# Shaping a nanobody against a Silvanigrellales protein

A phenylalanine on a β-strand, followed by a valine and a leucine, is the landmark of this site. It belongs to the target, a nucleotide modification associated domain-containing protein from Silvanigrellales. The binder is a 124-residue nanobody (VHH).

Target sequence, possibly one domain of the protein: MNNRAFIIRIGANLKENKGLSPIFKDNTYEYIPSPLENTLNINKHHNHRHYSKMNCQNEHLVGMHMSSFVDEGTGHLDPEFYTFTYGETRAPYITQLKKLKDGDMILFSILLQKYDIKKDNFVLNGEPHIYILGFFTIHDVKNNIHEFQGPFTESSIKGFEKNCNEHIIYRNNHISTPGNKKLLLIQGDKNHSIIFKTPFRISKEEKIQSKIAKRWGIDASPKSMQLNWCQNIENIKNDLYDHGNLNRWLEWNIP

Starting nanobody: DVQLVESGGGLVHPGGSLRLSCAASGRTFSKYPMGWFRQAPGKDREFVAAINSKGIIIYYADSVQGRFTISRDNDKNSVYLQMNSLKPEDTAVYYCAALRGGLYPPTEADVDYWGRGTQVTVSS

Computed backbone of the complex, before any changes:
Amino acid sequence: MNNRAFIIRIGANLKENKGLSPIFKDNTYEYIPSPLENTLNINKHHNHRHYSKMNCQNEHLVGMHMSSFVDEGTGHLDPEFYTFTYGETRAPYITQLKKLKDGDMILFSILLQKYDIKKDNFVLNGEPHIYILGFFTIHDVKNNIHEFQGPFTESSIKGFEKNCNEHIIYRNNHISTPGNKKLLLIQGDKNHSIIFKTPFRISKEEKIQSKIAKRWGIDASPKSMQLNWCQNIENIKNDLYDHGNLNRWLEWNIP
Amino acid sequence: DVQLVESGGGLVHPGGSLRLSCAASGRTFSKYPMGWFRQAPGKDREFVAAINSKGIIIYYADSVQGRFTISRDNDKNSVYLQMNSLKPEDTAVYYCAALRGGLYPPTEADVDYWGRGTQVTVSS
Repeated sequence: MNNRAFIIRIGANLKENKGLSPIFKDNTYEYIPSPLENTLNINKHHNHRHYSKMNCQNEHLVGMHMSSFVDEGTGHLDPEFYTFTYGETRAPYITQLKKLKDGDMILFSILLQKYDIKKDNFVLNGEPHIYILGFFTIHDVKNNIHEFQGPFTESSIKGFEKNCNEHIIYRNNHISTPGNKKLLLIQGDKNHSIIFKTPFRISKEEKIQSKIAKRWGIDASPKSMQLNWCQNIENIKNDLYDHGNLNRWLEWNIP
Repeated sequence: DVQLVESGGGLVHPGGSLRLSCAASGRTFSKYPMGWFRQAPGKDREFVAAINSKGIIIYYADSVQGRFTISRDNDKNSVYLQMNSLKPEDTAVYYCAALRGGLYPPTEADVDYWGRGTQVTVSS
């Protein structure tokens, strides 16, 4: 049996956001989602997804908005951790994700910037590193991985509207005649998927630590989509389940 | 338009301190991230410190972290640089800058408005 894990980069990035999601000395973080691909405001109902309107959840950041850490823009909340859903529209990634099998995992990696908390300020401290924020486990491919061809009809997305997955909402409201109209929607197994309270570091700066790369079986090819596949799922499970057992699942996982 | 005027430069012995001020006039100062750059004789202008428009998020160049403190007062349209433990290597003209956005290592291309500069000399 050769189950694998697929790593997906998520969250705000320096190129588009000119800022990163923060992590603090107590290893708690704030997940700031990546920006929408299109800056056009086609649907006024997306107004609440501006970073200046998105409240931070971290205890250090009460009363602050995500725009404190990134340039103003519109966030794309994907994955939706409280629904265990992830949507993908990029054709090369869809091709790889369609290879997922029962027992495979998706690992969500994010670049986090350390901040020191001073009296009234947050001061950048050191270089950012890559962390695993959480993972989804695939239990039942037939029922939990669906490819949709847009534009979506009510029947094609029935049952997903209530999950509020940003890709479903975005695709239904985005009028695009050319290009890729596919959405691959992935539902993680609620019993075997976890979002960490404190993330699991895997790199020094943007270079995956050689011990992690070897232990997880990460293909080190810099030009291959194979960098996203990890071959040694039992080692990944051991490392991440141990980490998850010490870090309770986030409270939004309760329902 | 924003006009920026620096003050507080001067001559100081190694290990000493100076406090630079930058007064802004014109447009809404409180909407700009602000920064300090410096240029030593014969060298390119380099980043020193930046602070976001709300005065909450701060970034320092590695060479000054722990010694310099940037702050701002939006009611007085001013930004400050407290420089402690000064070294001869800190000798430069210091420029106040209003930034287009972002705090991660700004270049001169990220600056919308420059101040006139103030000389800081650290010498025995």

Every structure and outcome here comes from computation, and none from an assay. Each mutant is made from the best design so far, the incumbent, and compared with it. All substitutions are in the binder, and numbering runs sequentially along each chain rather than by an antibody scheme.

## The CDR2 and CDR3 loops

The starting design has no reliably modelled position on the target, so what its residues touch is unknown. Does Gly55→Leu, in CDR2, leave predicted binding better or worse?

Worse. The mutant cannot be placed reliably either, so contacts offer no explanation.

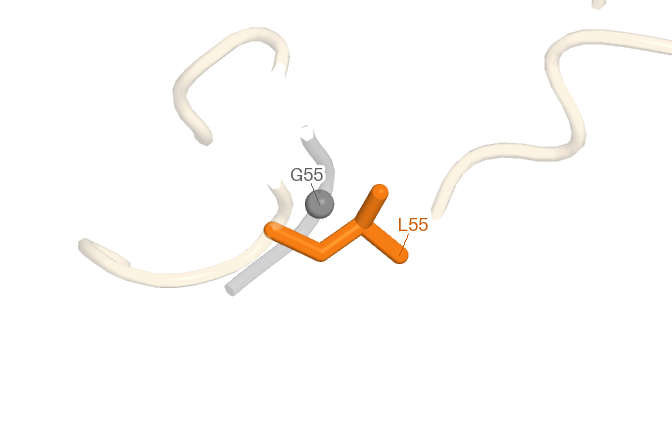
Gly55→Leu, with the old binder overlaid on the new pose, the old side chain gray and the new one orange; target residues, blue elsewhere, are too distant to draw. Here and below, any dashes link polar atoms that lie close in one sampled model; only those that persist from model to model count as bonds in the text.

Is Ile56→Met + Ile58→Trp, replacing two branched CDR2 side chains, a predicted upgrade or downgrade?

A downgrade. The pose stays uncertain, and the effects of the two substitutions cannot be separated.

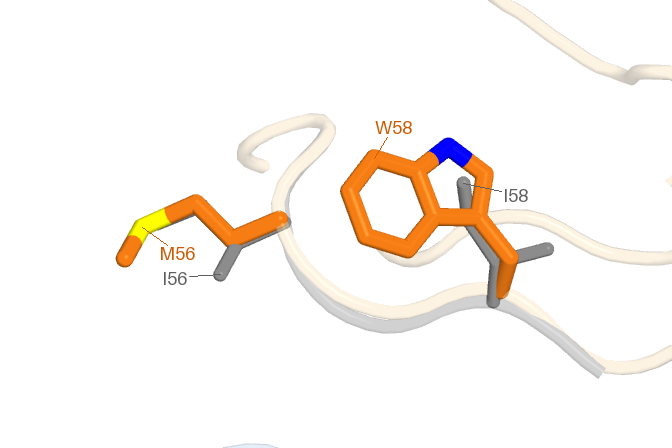
Ile56→Met + Ile58→Trp, with the old binder overlaid on the new pose and no target residue near enough to draw.

Is Tyr104→Thr, in CDR3, expected to improve, impair or maintain binding?

It likely impairs it. Threonine keeps a hydroxyl but gives up the aromatic ring, which may matter, though there is no dependable pose to confirm it.

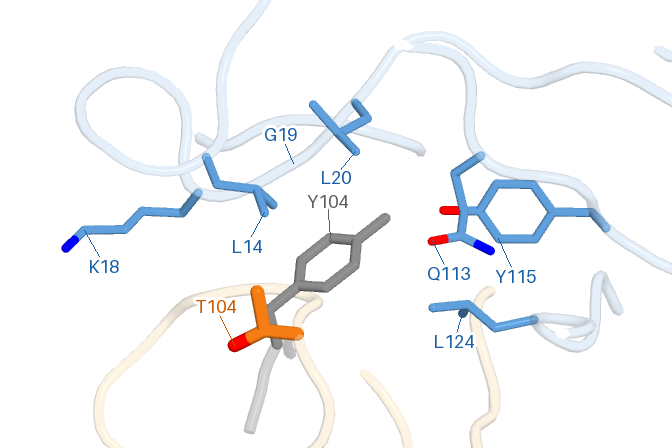
Tyr104→Thr with target Leu14, Lys18, Gly19, Leu20, Gln113, Tyr115 and Leu124.

Where does Ile57→Met, in CDR2, belong: predicted stronger binder, weaker binder or no change?

Weaker binder, by prediction. Methionine is hydrophobic too, but longer and more flexible; without a settled pose, the cause remains open.

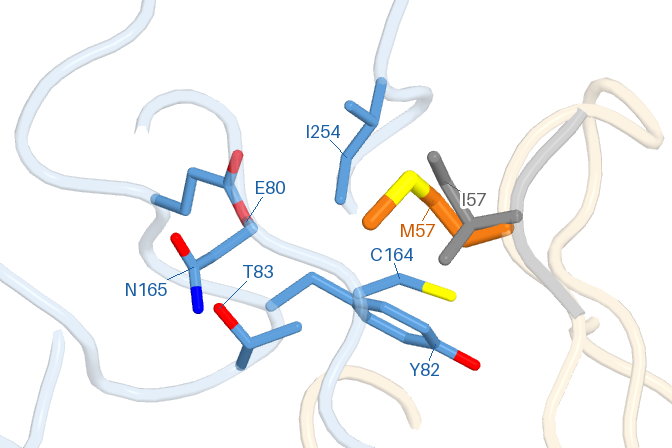
Ile57→Met, with the old binder overlaid on the new pose, near target Glu80, Tyr82, Thr83, Cys164, Asn165 and Ile254.

Does the CDR2 mutant Ile56→Phe lose predicted affinity?

Yes, computed affinity falls. The added ring leaves the binder's placement unresolved.

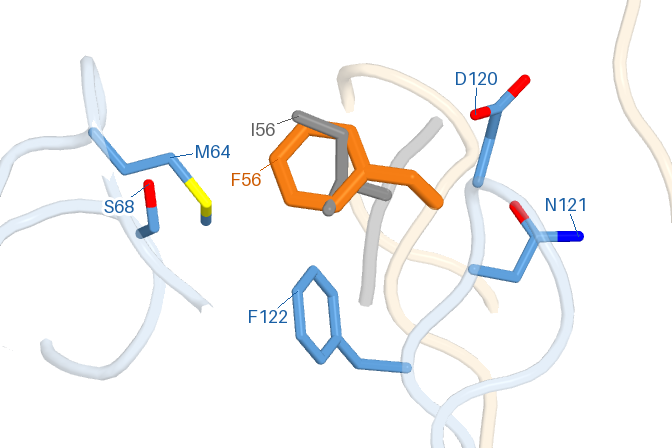
Ile56→Phe with target Met64, Ser68, Asp120, Asn121 and Phe122.

Does Ile56→Tyr + Tyr59→Gly, both in CDR2, make modelled binding better or worse?

Worse, again with no trustworthy contacts. Methionine, phenylalanine and tyrosine at position 56 all appear in losing mutants, suggesting that isoleucine suits it, although only phenylalanine is tested alone.

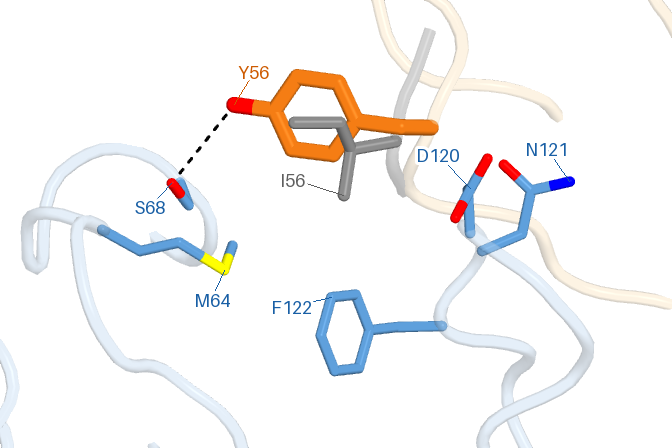
Ile56→Tyr with target Met64, Ser68, Asp120, Asn121 and Phe122.

Tyr59→Phe + Asp110→Tyr removes a hydroxyl from CDR2 and a negative charge from CDR3. Is that an upgrade or a downgrade?

A predicted downgrade. No clear pose emerges to explain it, and the starting design remains the incumbent.

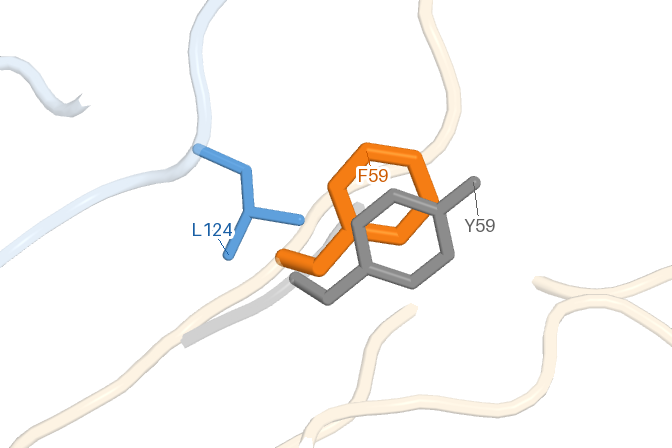
Tyr59→Phe with target Leu124.

Tyr59→Lys + Ala109→Gly puts a positive charge in CDR2 and trims a methyl group from CDR3. Should it improve, impair or maintain binding?

It is predicted to improve it, and both substitutions carry forward. The binder now has a well-defined pose, with its Lys59 resting against target Leu124 and its Gly109 making no consistent target contact. Lysine's hydrocarbon stem may fit beside the leucine more easily than a ring does, or glycine may let CDR3 rearrange. Neither substitution can be credited alone.

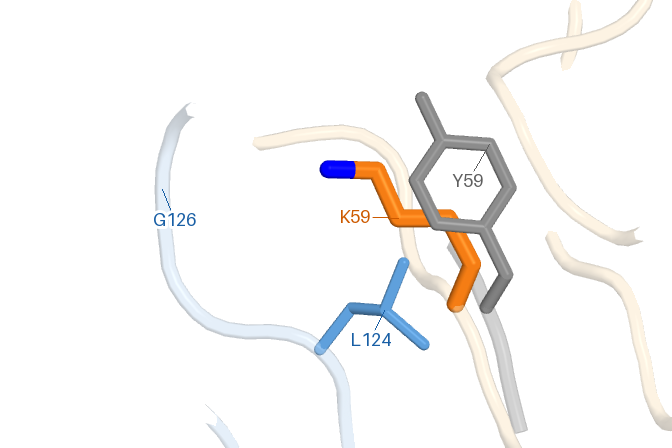
Tyr59→Lys with target Leu124 and Gly126.

## The target's aromatic cluster and strand

In the new incumbent, Ile57 nestles against target Phe69, Tyr115 and Phe122, while Gly102 in CDR3 just grazes target Lys18. Does Ile57→Phe + Gly102→Phe give a predicted stronger binder, a weaker one or no change?

A far weaker binder is predicted, and the pose becomes uncertain. A ring at 57 may crowd the aromatic cluster, or position 102 may not tolerate a side chain.

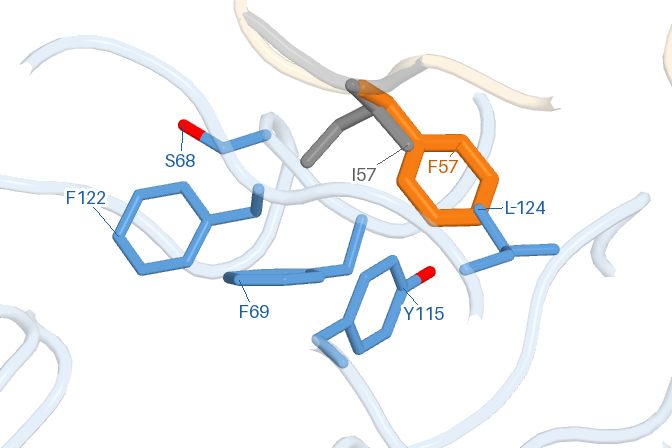
Ile57→Phe, overlaid on the earlier design's pose, with target Ser68, Phe69, Tyr115, Phe122 and Leu124.

While binder Ile57 meets that cluster, its neighbor Ile58 lies against target Asn121 and forms backbone-to-backbone hydrogen bonds with target Phe122 and Leu124, as paired strands do. Does Ile57→Ala + Ile58→Met lose predicted affinity?

Yes, a great deal, along with the defined pose. Alanine may leave the cluster underfilled, and methionine lacks the β-branching that favors an extended strand. Either could be responsible.

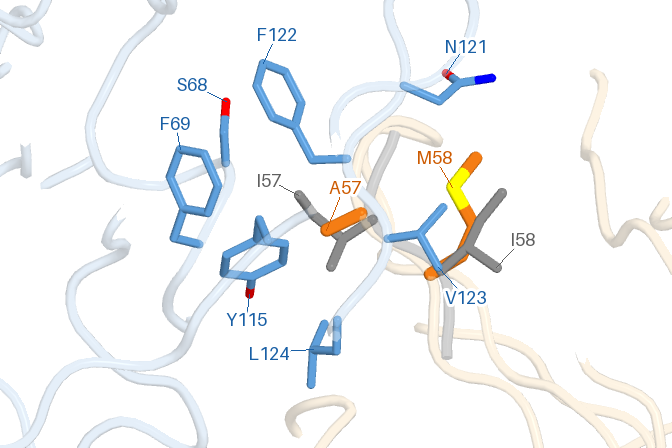
Ile57→Ala + Ile58→Met with target Ser68, Phe69, Tyr115 and Asn121 through Leu124.

Ile57→Asp + Gly102→Thr makes polar both the residue facing the target's rings and the one brushing its Lys18. Is binding expected to improve, suffer or hold steady?

It likely suffers badly, and no reliable contacts remain. Burying a carboxylate among aromatic rings is usually costly, though losing Gly102 may also contribute.

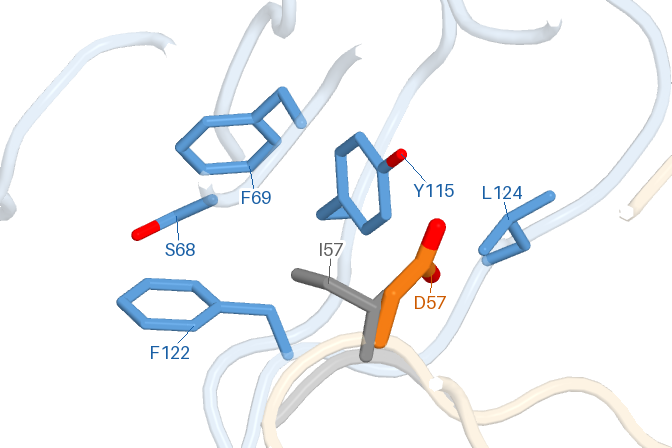
Ile57→Asp, overlaid on the earlier design's pose, with target Ser68, Phe69, Tyr115, Phe122 and Leu124.

The backbone of binder Gly55 hydrogen-bonds to target Asn121, and binder Gly102 still skims target Lys18. Does Gly55→Asn + Gly102→Leu leave predicted binding better or worse?

Far worse, with no dependable pose. Glycine allows tight turns and close approaches, and either loop may need that freedom.

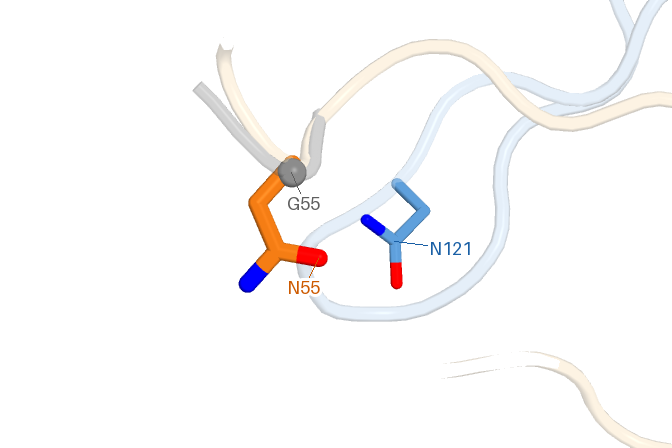
Gly55→Asn with target Asn121.

At the same two contacts, is Gly55→Arg + Gly102→Ser an upgrade or a downgrade?

A large predicted downgrade, and the placement is again unclear. Every mutant that replaces Gly102 fares far worse, even with small serine, but each carries another substitution, so the case for that glycine is only suggestive.

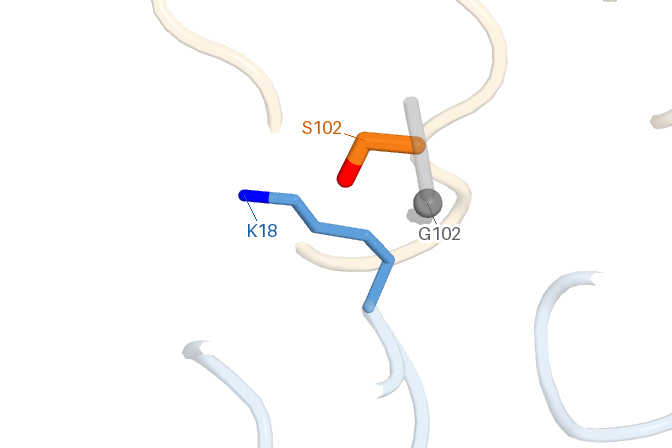
Gly102→Ser with target Lys18.

Ile57→Leu + Ile58→Val reshapes the side chain against the target's aromatic cluster and shortens the one along its strand. Is the prediction a stronger binder, a weaker binder or no change?

A stronger binder is predicted, and it becomes the incumbent. Binder Leu57 still meets target Phe69, Tyr115 and Phe122. Binder Val58 keeps the backbone pairing and the contact with target Asn121, and also reaches target Val123. The hydrogen bond from binder Gly55 to target Asn121 disappears, so it seems dispensable.

Leucine preserves isoleucine's size and aliphatic character, a combination the other replacements at 57 lack, and valine preserves β-branching. The pair plausibly refines the fit, but their separate contributions are unknown.

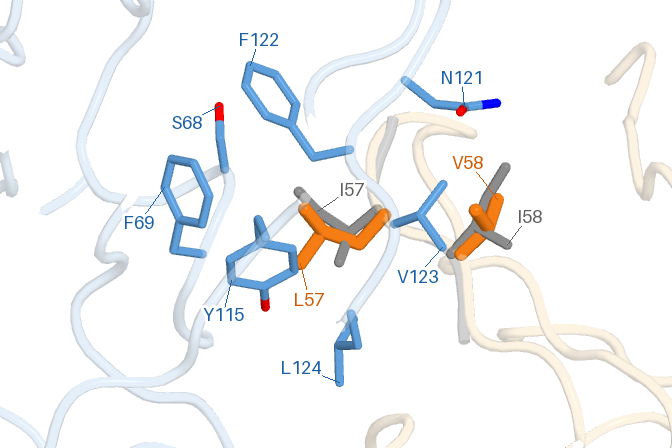
Ile57→Leu + Ile58→Val with target Ser68, Phe69, Tyr115 and Asn121 through Leu124.

## CDR3 at the rim of the site

Binder Pro105 makes no lasting contact with the target. Does Pro105→Lys lose predicted affinity?

No, it gains predicted affinity and is kept. Lys105 forms a salt bridge with Glu127 in a target loop. That charge pairing is the likely reason, although removing proline may also relax the backbone.

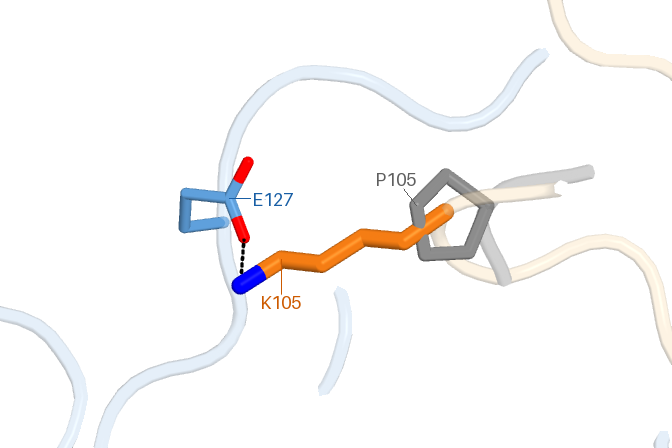
Pro105→Lys with target Glu127.

## The whole interface

The best design carries Ile57→Leu + Ile58→Val + Tyr59→Lys + Pro105→Lys + Ala109→Gly. It is predicted to bind far better than the start, with a confidently modelled interface.

Final sequence: DVQLVESGGGLVHPGGSLRLSCAASGRTFSKYPMGWFRQAPGKDREFVAAINSKGILVKYADSVQGRFTISRDNDKNSVYLQMNSLKPEDTAVYYCAALRGGLYKPTEGDVDYWGRGTQVTVSS

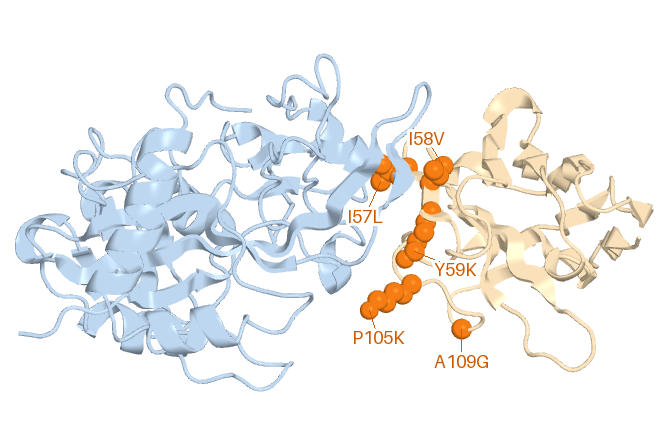
The final complex, with the target pale blue, the binder pale orange and the side chains that differ from the start as orange spheres.

The predictions favor a CDR2 that pairs with the target's strand. Binder Ile56 and Val58, both β-branched, make backbone hydrogen bonds to target Phe122, and Val58 also bonds to target Leu124. Between them, position 57 suits a medium, branched aliphatic side chain such as leucine, set against target Phe69, Tyr115 and Phe122. On the flanks, binder Lys54 hydrogen-bonds to target Ser67, while binder Lys59 and framework Tyr60 lean on target Leu124 and Val123, respectively. Positions 54 and 60 are untested.

In CDR3, the predictions favor tyrosine at 104. It touches target Leu14, Lys18, Gly19, Gln113 and Leu124, and hydrogen-bonds to target Tyr115 and the backbone of target Leu20. Beside it, a lysine at 105 complements target Glu127.

They disfavor replacing binder Gly55, putting a ring at 56, using methionine at 57 or shrinking Tyr104 to threonine. On the less certain evidence of paired substitutions, they also argue against tiny, aromatic or acidic residues at 57, long or bulky ones at 58, and adding a side chain at 102.